User: An arginine midway along a strongly basic stretch of helix marks this site on the target, an HNH endonuclease from Enterococcus.

Target: MPIDSFYKSKRWIKKKNAILRRYQYECQESKRYGIRVKAEMVHHIYPRKEYPELAFVDWNLLPLTHKKHNMFHDRENDEIIGEGLYWQRKRQKEFERWKKDRESPPPFEI

Starting minibinder: NPILAALAQRFIDIRNMLINGEVDPVAIQFMLDALEDQVYDAKDAAAEEDKRGFMILIYAIKMLKDVAEELASELYPDEDEEYNKKYQ

Folding the sequences together gives this model.
């Protein structure tokens, strides 16, 4: 039984690679402090469990080292903590825009 | 609406840069992010009857970002492979 098949999906791997490439494969949290280090994963700023519709949305995806990602999580309570909350605040404008847009369908249907 | 027209012209200019190969598709994505933010700000300031045109432009920007992302994936497969060998 796979532990989490989402992260092994072709769609996710393609999006992860695109996001990593877009940010030059660099950890964005380390970059805030002037440190250039390669990312090891892509974090969901607004968690996928709560916001499955944001799983592939570019502004919600953040290249990190595993170390920085671990600092964003309270594993006992499954909560975003610390600098993970900073990134949610930094993306709050996009998050509120997304919420507003989903209440009103696009001006054209595809 | 003259603000919408100006922002739409910037979208067309960016689209042409991508089509003509003048700018790296990754850089196009960042330029489109910045433009999208400007269009949202203009939409928020616009009269209600004008907001629909800004939303149409926002969706056009989102679609062009998807095109640029796909083009980048076609141009840089060796970088992705090298990174994944080292860091995945």
């Amino acid at each position: 039984m796979p532990i989490d098949s989402f992260y092994k999906s072709k769609r996710w791997i393609k999006k992860k690679n695109a996001i990593l490439r877009r940010y030059q494969y660099e950890c964005q949290e380390s970059k805030r402090y002037g440190i250039r280090v390669k990312a090891e994963m892509v974090h969901h700023i607004y968690p996928r469990k709560e916001y499955p519709e944001l799983a592939f949305v570019d502004w919600n995806l953040l290249p990190l080292t595993h170390k920085k990602h671990n600092m964003f999580h309270d594993r006992e309570n499954d909560e975003i903590i610390g600098e993970g909350l900073y990134w949610q605040r930094k993306r709050q404008k996009e998050f509120e825009r997304w919420k507003k847009d989903r209440e009103s369908p696009p001006p054209f249907e595809i | 609406n003259p603000i919408l027209a100006a922002l739409a012209q910037r979208f067309i200019d960016i689209r042409n840069m991508l089509i003509n190969g003048e700018v790296d598709p990754v850089a196009i994505q960042f330029m489109l992010d910045a433009l999208e933010d400007q269009v949202y700000d203009a939409k928020d300031a616009a009269a209600e009857e004008d907001k629909r045109g800004f939303m149409i432009l926002i969706y056009a920007i989102k679609m062009l970002k998807d095109v640029a992302e796909e083009l980048a994936s076609e141009l840089y497969p060796d970088e992705d492979e090298e990174y994944n060998k080292k860091y995945q």

How are variants judged?

Model: The structures and binding changes all come from a computational model of the interface, not from measurement. Each variant carries substitutions in the binder and is compared with the template, the best design so far, which only an improvement replaces.

User: Binder D41 forms salt bridges with target K93 and R97, and binder Y76 rests on target R21. True or false: D41Y/Y76W changes binding very little.

Model: False; predicted binding deteriorates. The tryptophan still meets R21, but the new tyrosine only grazes R97. Losing the salt bridges is the likelier cause.

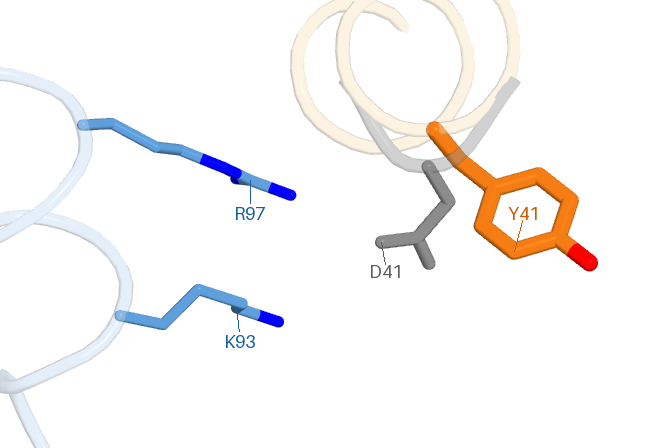
D41Y beside target K93 and R97, with the old side chain gray, the new one orange and target residues blue. The close-ups each come from a single predicted structure, whose polar contacts are dashed; the text counts only contacts that most of the models share.

User: Binder M63 has no stable contact, and S73 skims target R21. Say what M63A/S73Y does to the interaction.

Model: It loosens the modelled interaction. The tyrosine reaches target K14, but binder I56 leaves target P107, so the pair may shift helix 3.

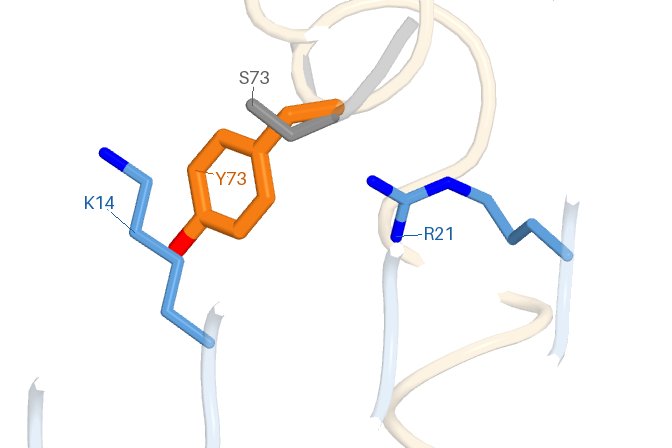
S73Y with target K14 and R21.

User: Binder E79 touches target Y25, while binder Y83 sits against target L20, Y25 and A39, hydrogen-bonding to the A39 backbone. Is E79M/Y83F favourable?

Model: No, it is predicted to be unfavourable. Methionine keeps Y25 and adds a backbone hydrogen bond, but phenylalanine moves to target E40, and binder Y87 and Q88 lose their contacts. The missing hydroxyl probably helps anchor the binder's end.

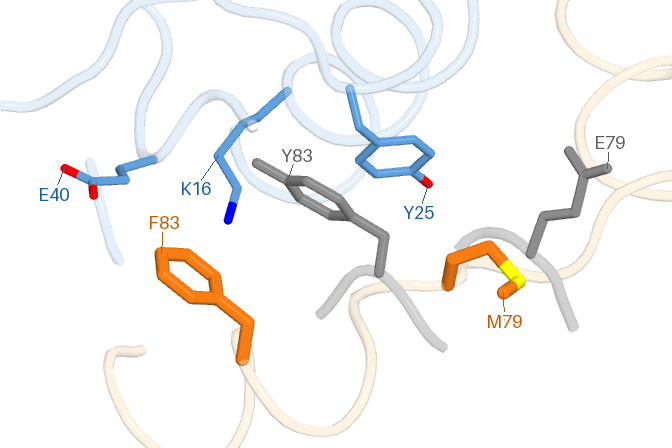
Y83F/E79M with target K16, Y25 and E40, the old binder overlaid on the new pose.

User: Binder P25 has no lasting contact, while R52 lies on target P107 and hydrogen-bonds to its backbone. Would P25Y/R52P bind weaker or stronger?

Model: Weaker, the model suggests. Neither new residue holds the target. Proline gives up the P107 contacts and may also distort helix 3.

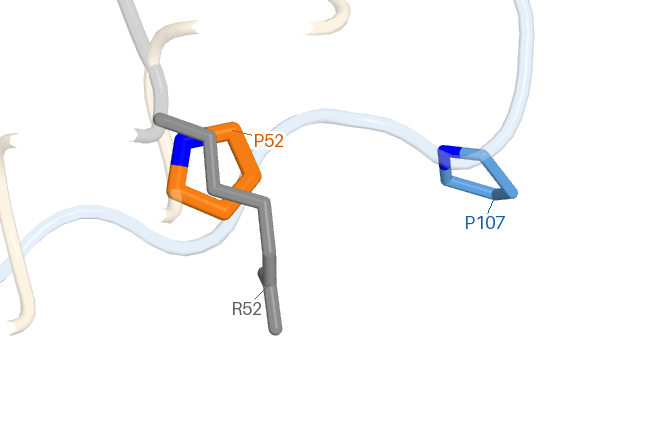
R52P with target P107.

User: Binder I12 and M31 make no regular target contact. True or false: I12R/M31L changes binding very little.

Model: True, as modelled. Their replacements make none either, which probably explains it, and the template stays.

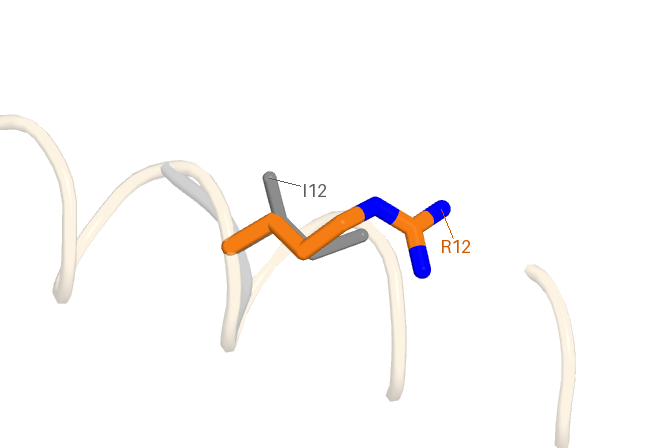
I12R, with no target residue near enough to draw.

User: Binder Y40 lies against target R97 and hydrogen-bonds to D101. Binder D80 touches target N17, pairs with R21 and hydrogen-bonds to Y25. What does Y40H/D80V do?

Model: It loosens the predicted interaction. Both positions keep some packing but lose their polar bonds, a plausible cause. Binder R52 and I56 also leave target P107, although binder D44 gains a salt bridge to target K100.

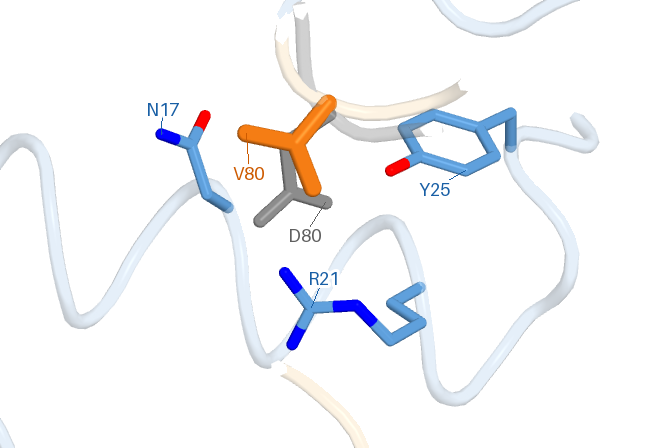
D80V with target N17, R21 and Y25.

User: Binder Q29 touches target R22, and binder Y59 covers target P106, P107 and F108. Is Q29E/Y59M a favourable change?

Model: No, computed binding is far worse. Glutamate adds a salt bridge to R22, but methionine finds no partner, and binder R52 and I56 lose the same target loop. Aromatic rings stack well on prolines, so losing the tyrosine probably dominates.

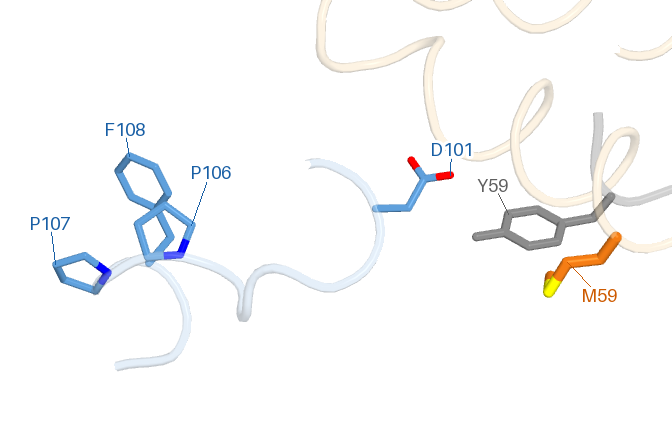
Y59M with target D101, P106, P107 and F108.

User: Binder F30 leans on target R22 and Y23, and binder S73 brushes target R21. Would F30S/S73G bind weaker or stronger?

Model: Stronger, by prediction, and this becomes the template. Serine only grazes R22, and glycine R21, so the contacts don't explain the gain.

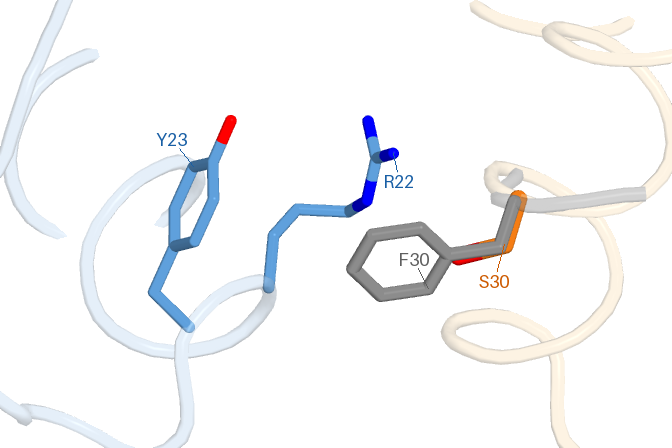
F30S with target R22 and Y23.

User: Binder D37 bridges target K93 and R97. Binder R52 and Y59 hold the target's proline loop, while M55 skims target D101 and P107. True or false: D37E/R52L/M55F/Y59N changes little.

Model: False; predicted binding deteriorates sharply. Glutamate keeps both bridges but nears the like-charged target E94. The other three touch target F108, phenylalanine also P106, yet none holds P107, which may be the main cost.

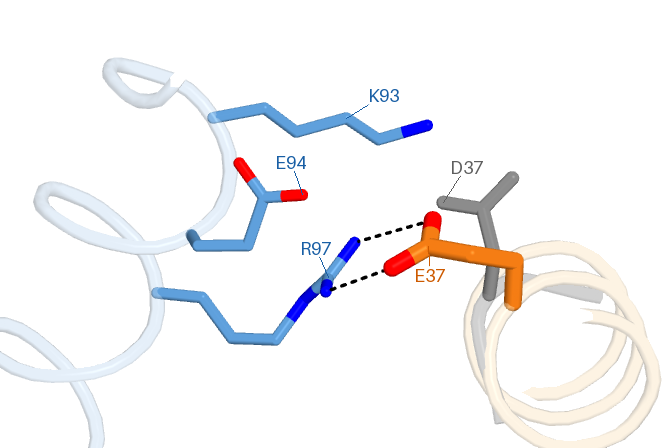
D37E with target K93, E94 and R97.

User: Binder F11 and V39 have no stable target partners. Say what F11Y/V39A does.

Model: Nothing notable; the modelled interaction holds. Neither new residue engages the target, and the template is unchanged.

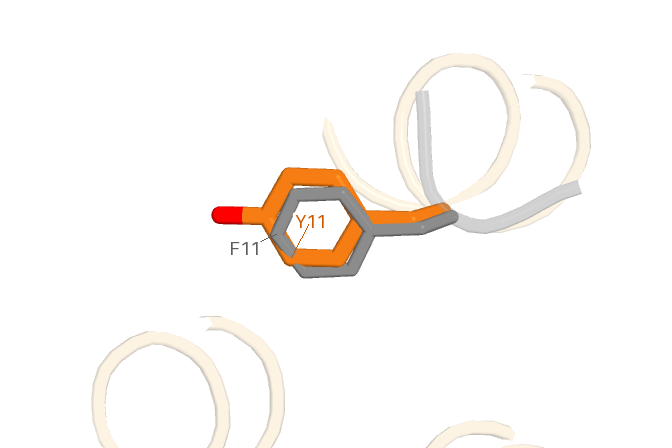
F11Y, with no target residue in range.

User: Binder I14 has no target partner, D37 pairs with target K93 and R97, and binder R52 and I56 meet target P107, the isoleucine also F108. Is I14L/D37E/R52A/I56A favourable?

Model: No, the prediction is unfavourable. Leucine makes no contact and glutamate keeps both bridges, but the alanines lose the loop and binder Y59 slips off P107. Alanine is probably too short here.

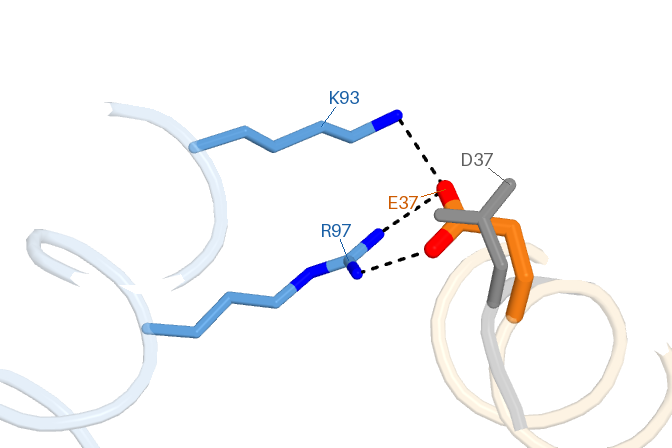
D37E with target K93 and R97.

User: Binder S30 grazes target R22, and binder R52 hydrogen-bonds to the backbone of target P107. Would S30H/R52K bind weaker or stronger?

Model: Probably neither; predicted binding is roughly equal, so the template stays. Histidine lies against R22 and bonds to its backbone, while lysine touches P107 without the hydrogen bond. That bond may be dispensable, or the changes may cancel.

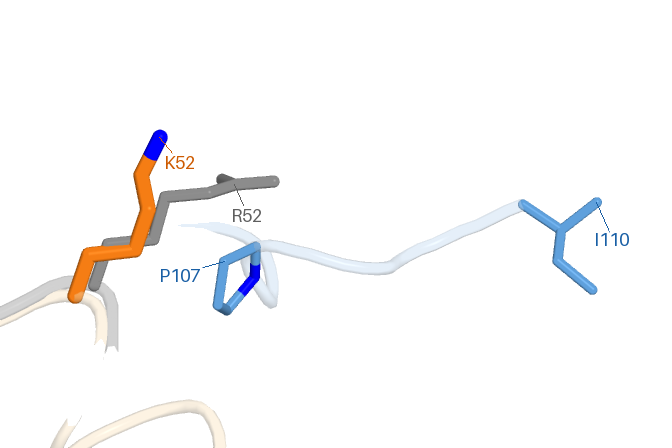
R52K with target P107 and I110.

User: Binder F11, M31, V39 and P77 all lack lasting target contacts. True or false: F11Y/M31E/V39A/P77A changes little.

Model: False; computed binding improves, and all four enter the template. None engages the target, though binder V26 shifts from target R22 to R21, against which binder D80 now also packs. Since F11Y/V39A alone is neutral, the gain likely needs M31E, P77A or both. Removing a proline might steady helix 3.

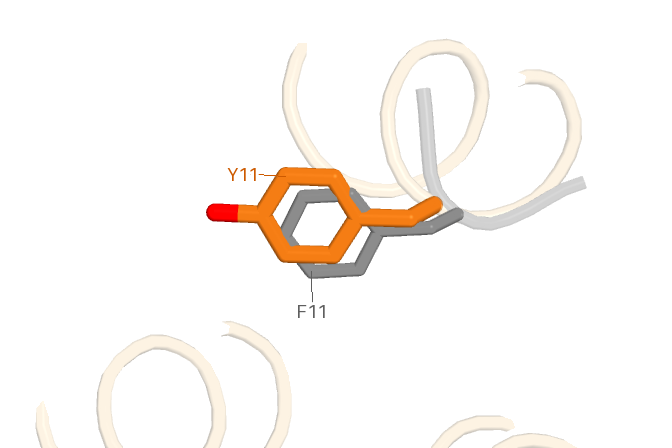
F11Y, with no target residue close by.

User: Binder D37 pairs with target K93 and R97, and binder D80 with target R21, also meeting N17 and Y25. What does D37Q/D80Q do?

Model: It greatly loosens the predicted interaction. The model cannot place the binder reliably, so new contacts are unknown. Glutamine is polar but uncharged, suggesting that charge matters at one or both positions.

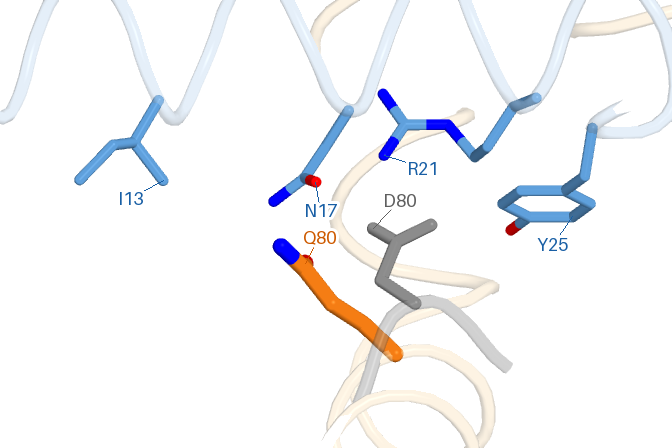
D80Q overlaid on the template's pose, with target I13, N17, R21 and Y25.

User: Binder Q29 meets target R22, Y40 holds target R97 and D101, I56 touches target P107, and E79 brushes target Y25. Is Q29V/Y40K/I56F/E79K favourable?

Model: No, it is predicted to be very unfavourable. Binder K79 rests on Y25, but valine only skims R22, phenylalanine misses the loop, and binder K40 loses D101 while placing a positive charge by R97. Binder Y59 and E69 lose contacts too, so the damage may be shared.

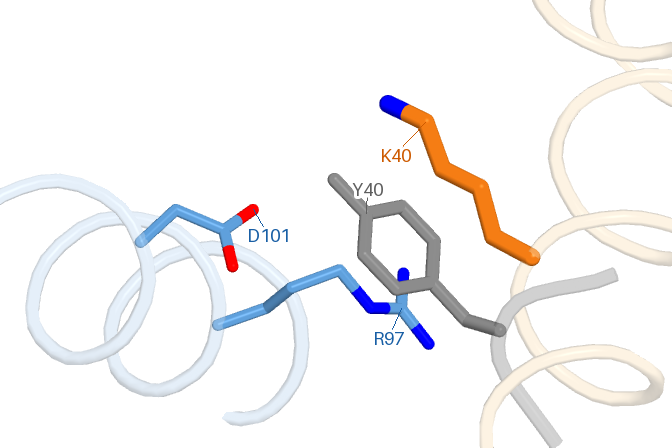
Y40K with target R97 and D101.

User: Binder K43 sits near the like-charged target K100, and M55 on target P107. Binder A72 grazes target R21, where binder Y76 rests. Would K43D/M55W/A72Q/Y76Q bind weaker or stronger?

Model: Much weaker, the model indicates. Aspartate finds no partner, and both glutamines touch R21. Tryptophan reaches target D101 and P106 while binder I56 and Y59 lose P107, so its bulk may displace the loop.

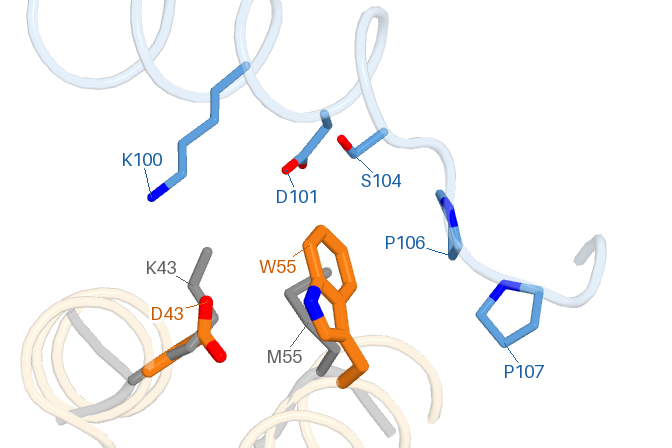
M55W/K43D with target K100, D101, S104, P106 and P107.

User: Binder R52 now only skims the loop, and E69 pairs with target K15 beside A18 and D58. Binder D80 holds target N17, R21 and Y25, and binder N84 hydrogen-bonds to N17. True or false: R52L/E69Y/D80L/N84H changes little.

Model: False; predicted binding falls steeply, with no trustworthy placement from which to read contacts. Removing two acids that face a basic helix is a plausible cause, though no substitution is isolated.

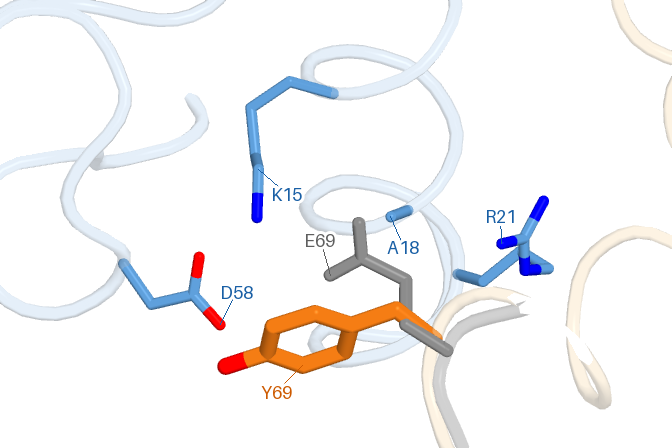
E69Y overlaid on the template's pose, with target K15, A18, R21 and D58.

User: Which design is best overall?

Model: The one carrying F11Y/F30S/M31E/V39A/S73G/P77A, which has a confidently modelled interface and is predicted to bind far better than the start.

Final design: NPILAALAQRYIDIRNMLINGEVDPVAIQSELDALEDQAYDAKDAAAEEDKRGFMILIYAIKMLKDVAEELAGELYADEDEEYNKKYQ

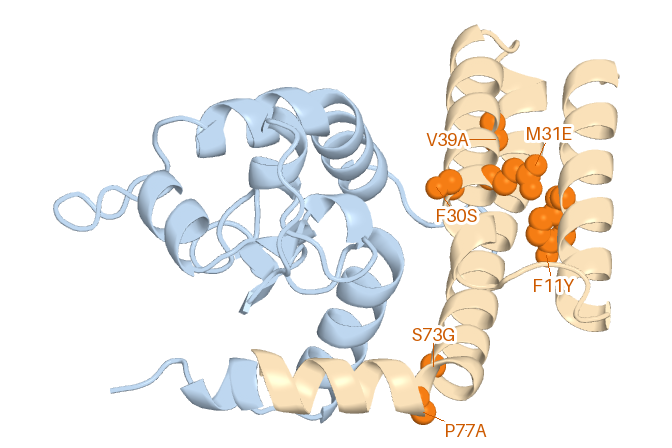
The final complex, with the target pale blue, the binder pale orange and side chains that differ from the start as orange spheres.

User: What does this target want from a binder?

Model: The predictions favour acids facing its basic helices: binder D37 and D41 toward target K93 and R97, binder D80 toward target R21, and binder E69 toward target K15. Binder D33 and E70 also form salt bridges but are untested.

They also favour tyrosines at binder positions 40 and 83, for packing plus a hydrogen bond, and at 59, which covers the target's proline loop alongside the medium-sized hydrophobic M55 and I56.

Substitutions come in groups, so these roles are inferred, and the modelled gains arise at positions left with little or no target contact. The predictions favour exploring such positions while avoiding changes that neutralise the acids, replace those tyrosines or pull helix 3 off target P107.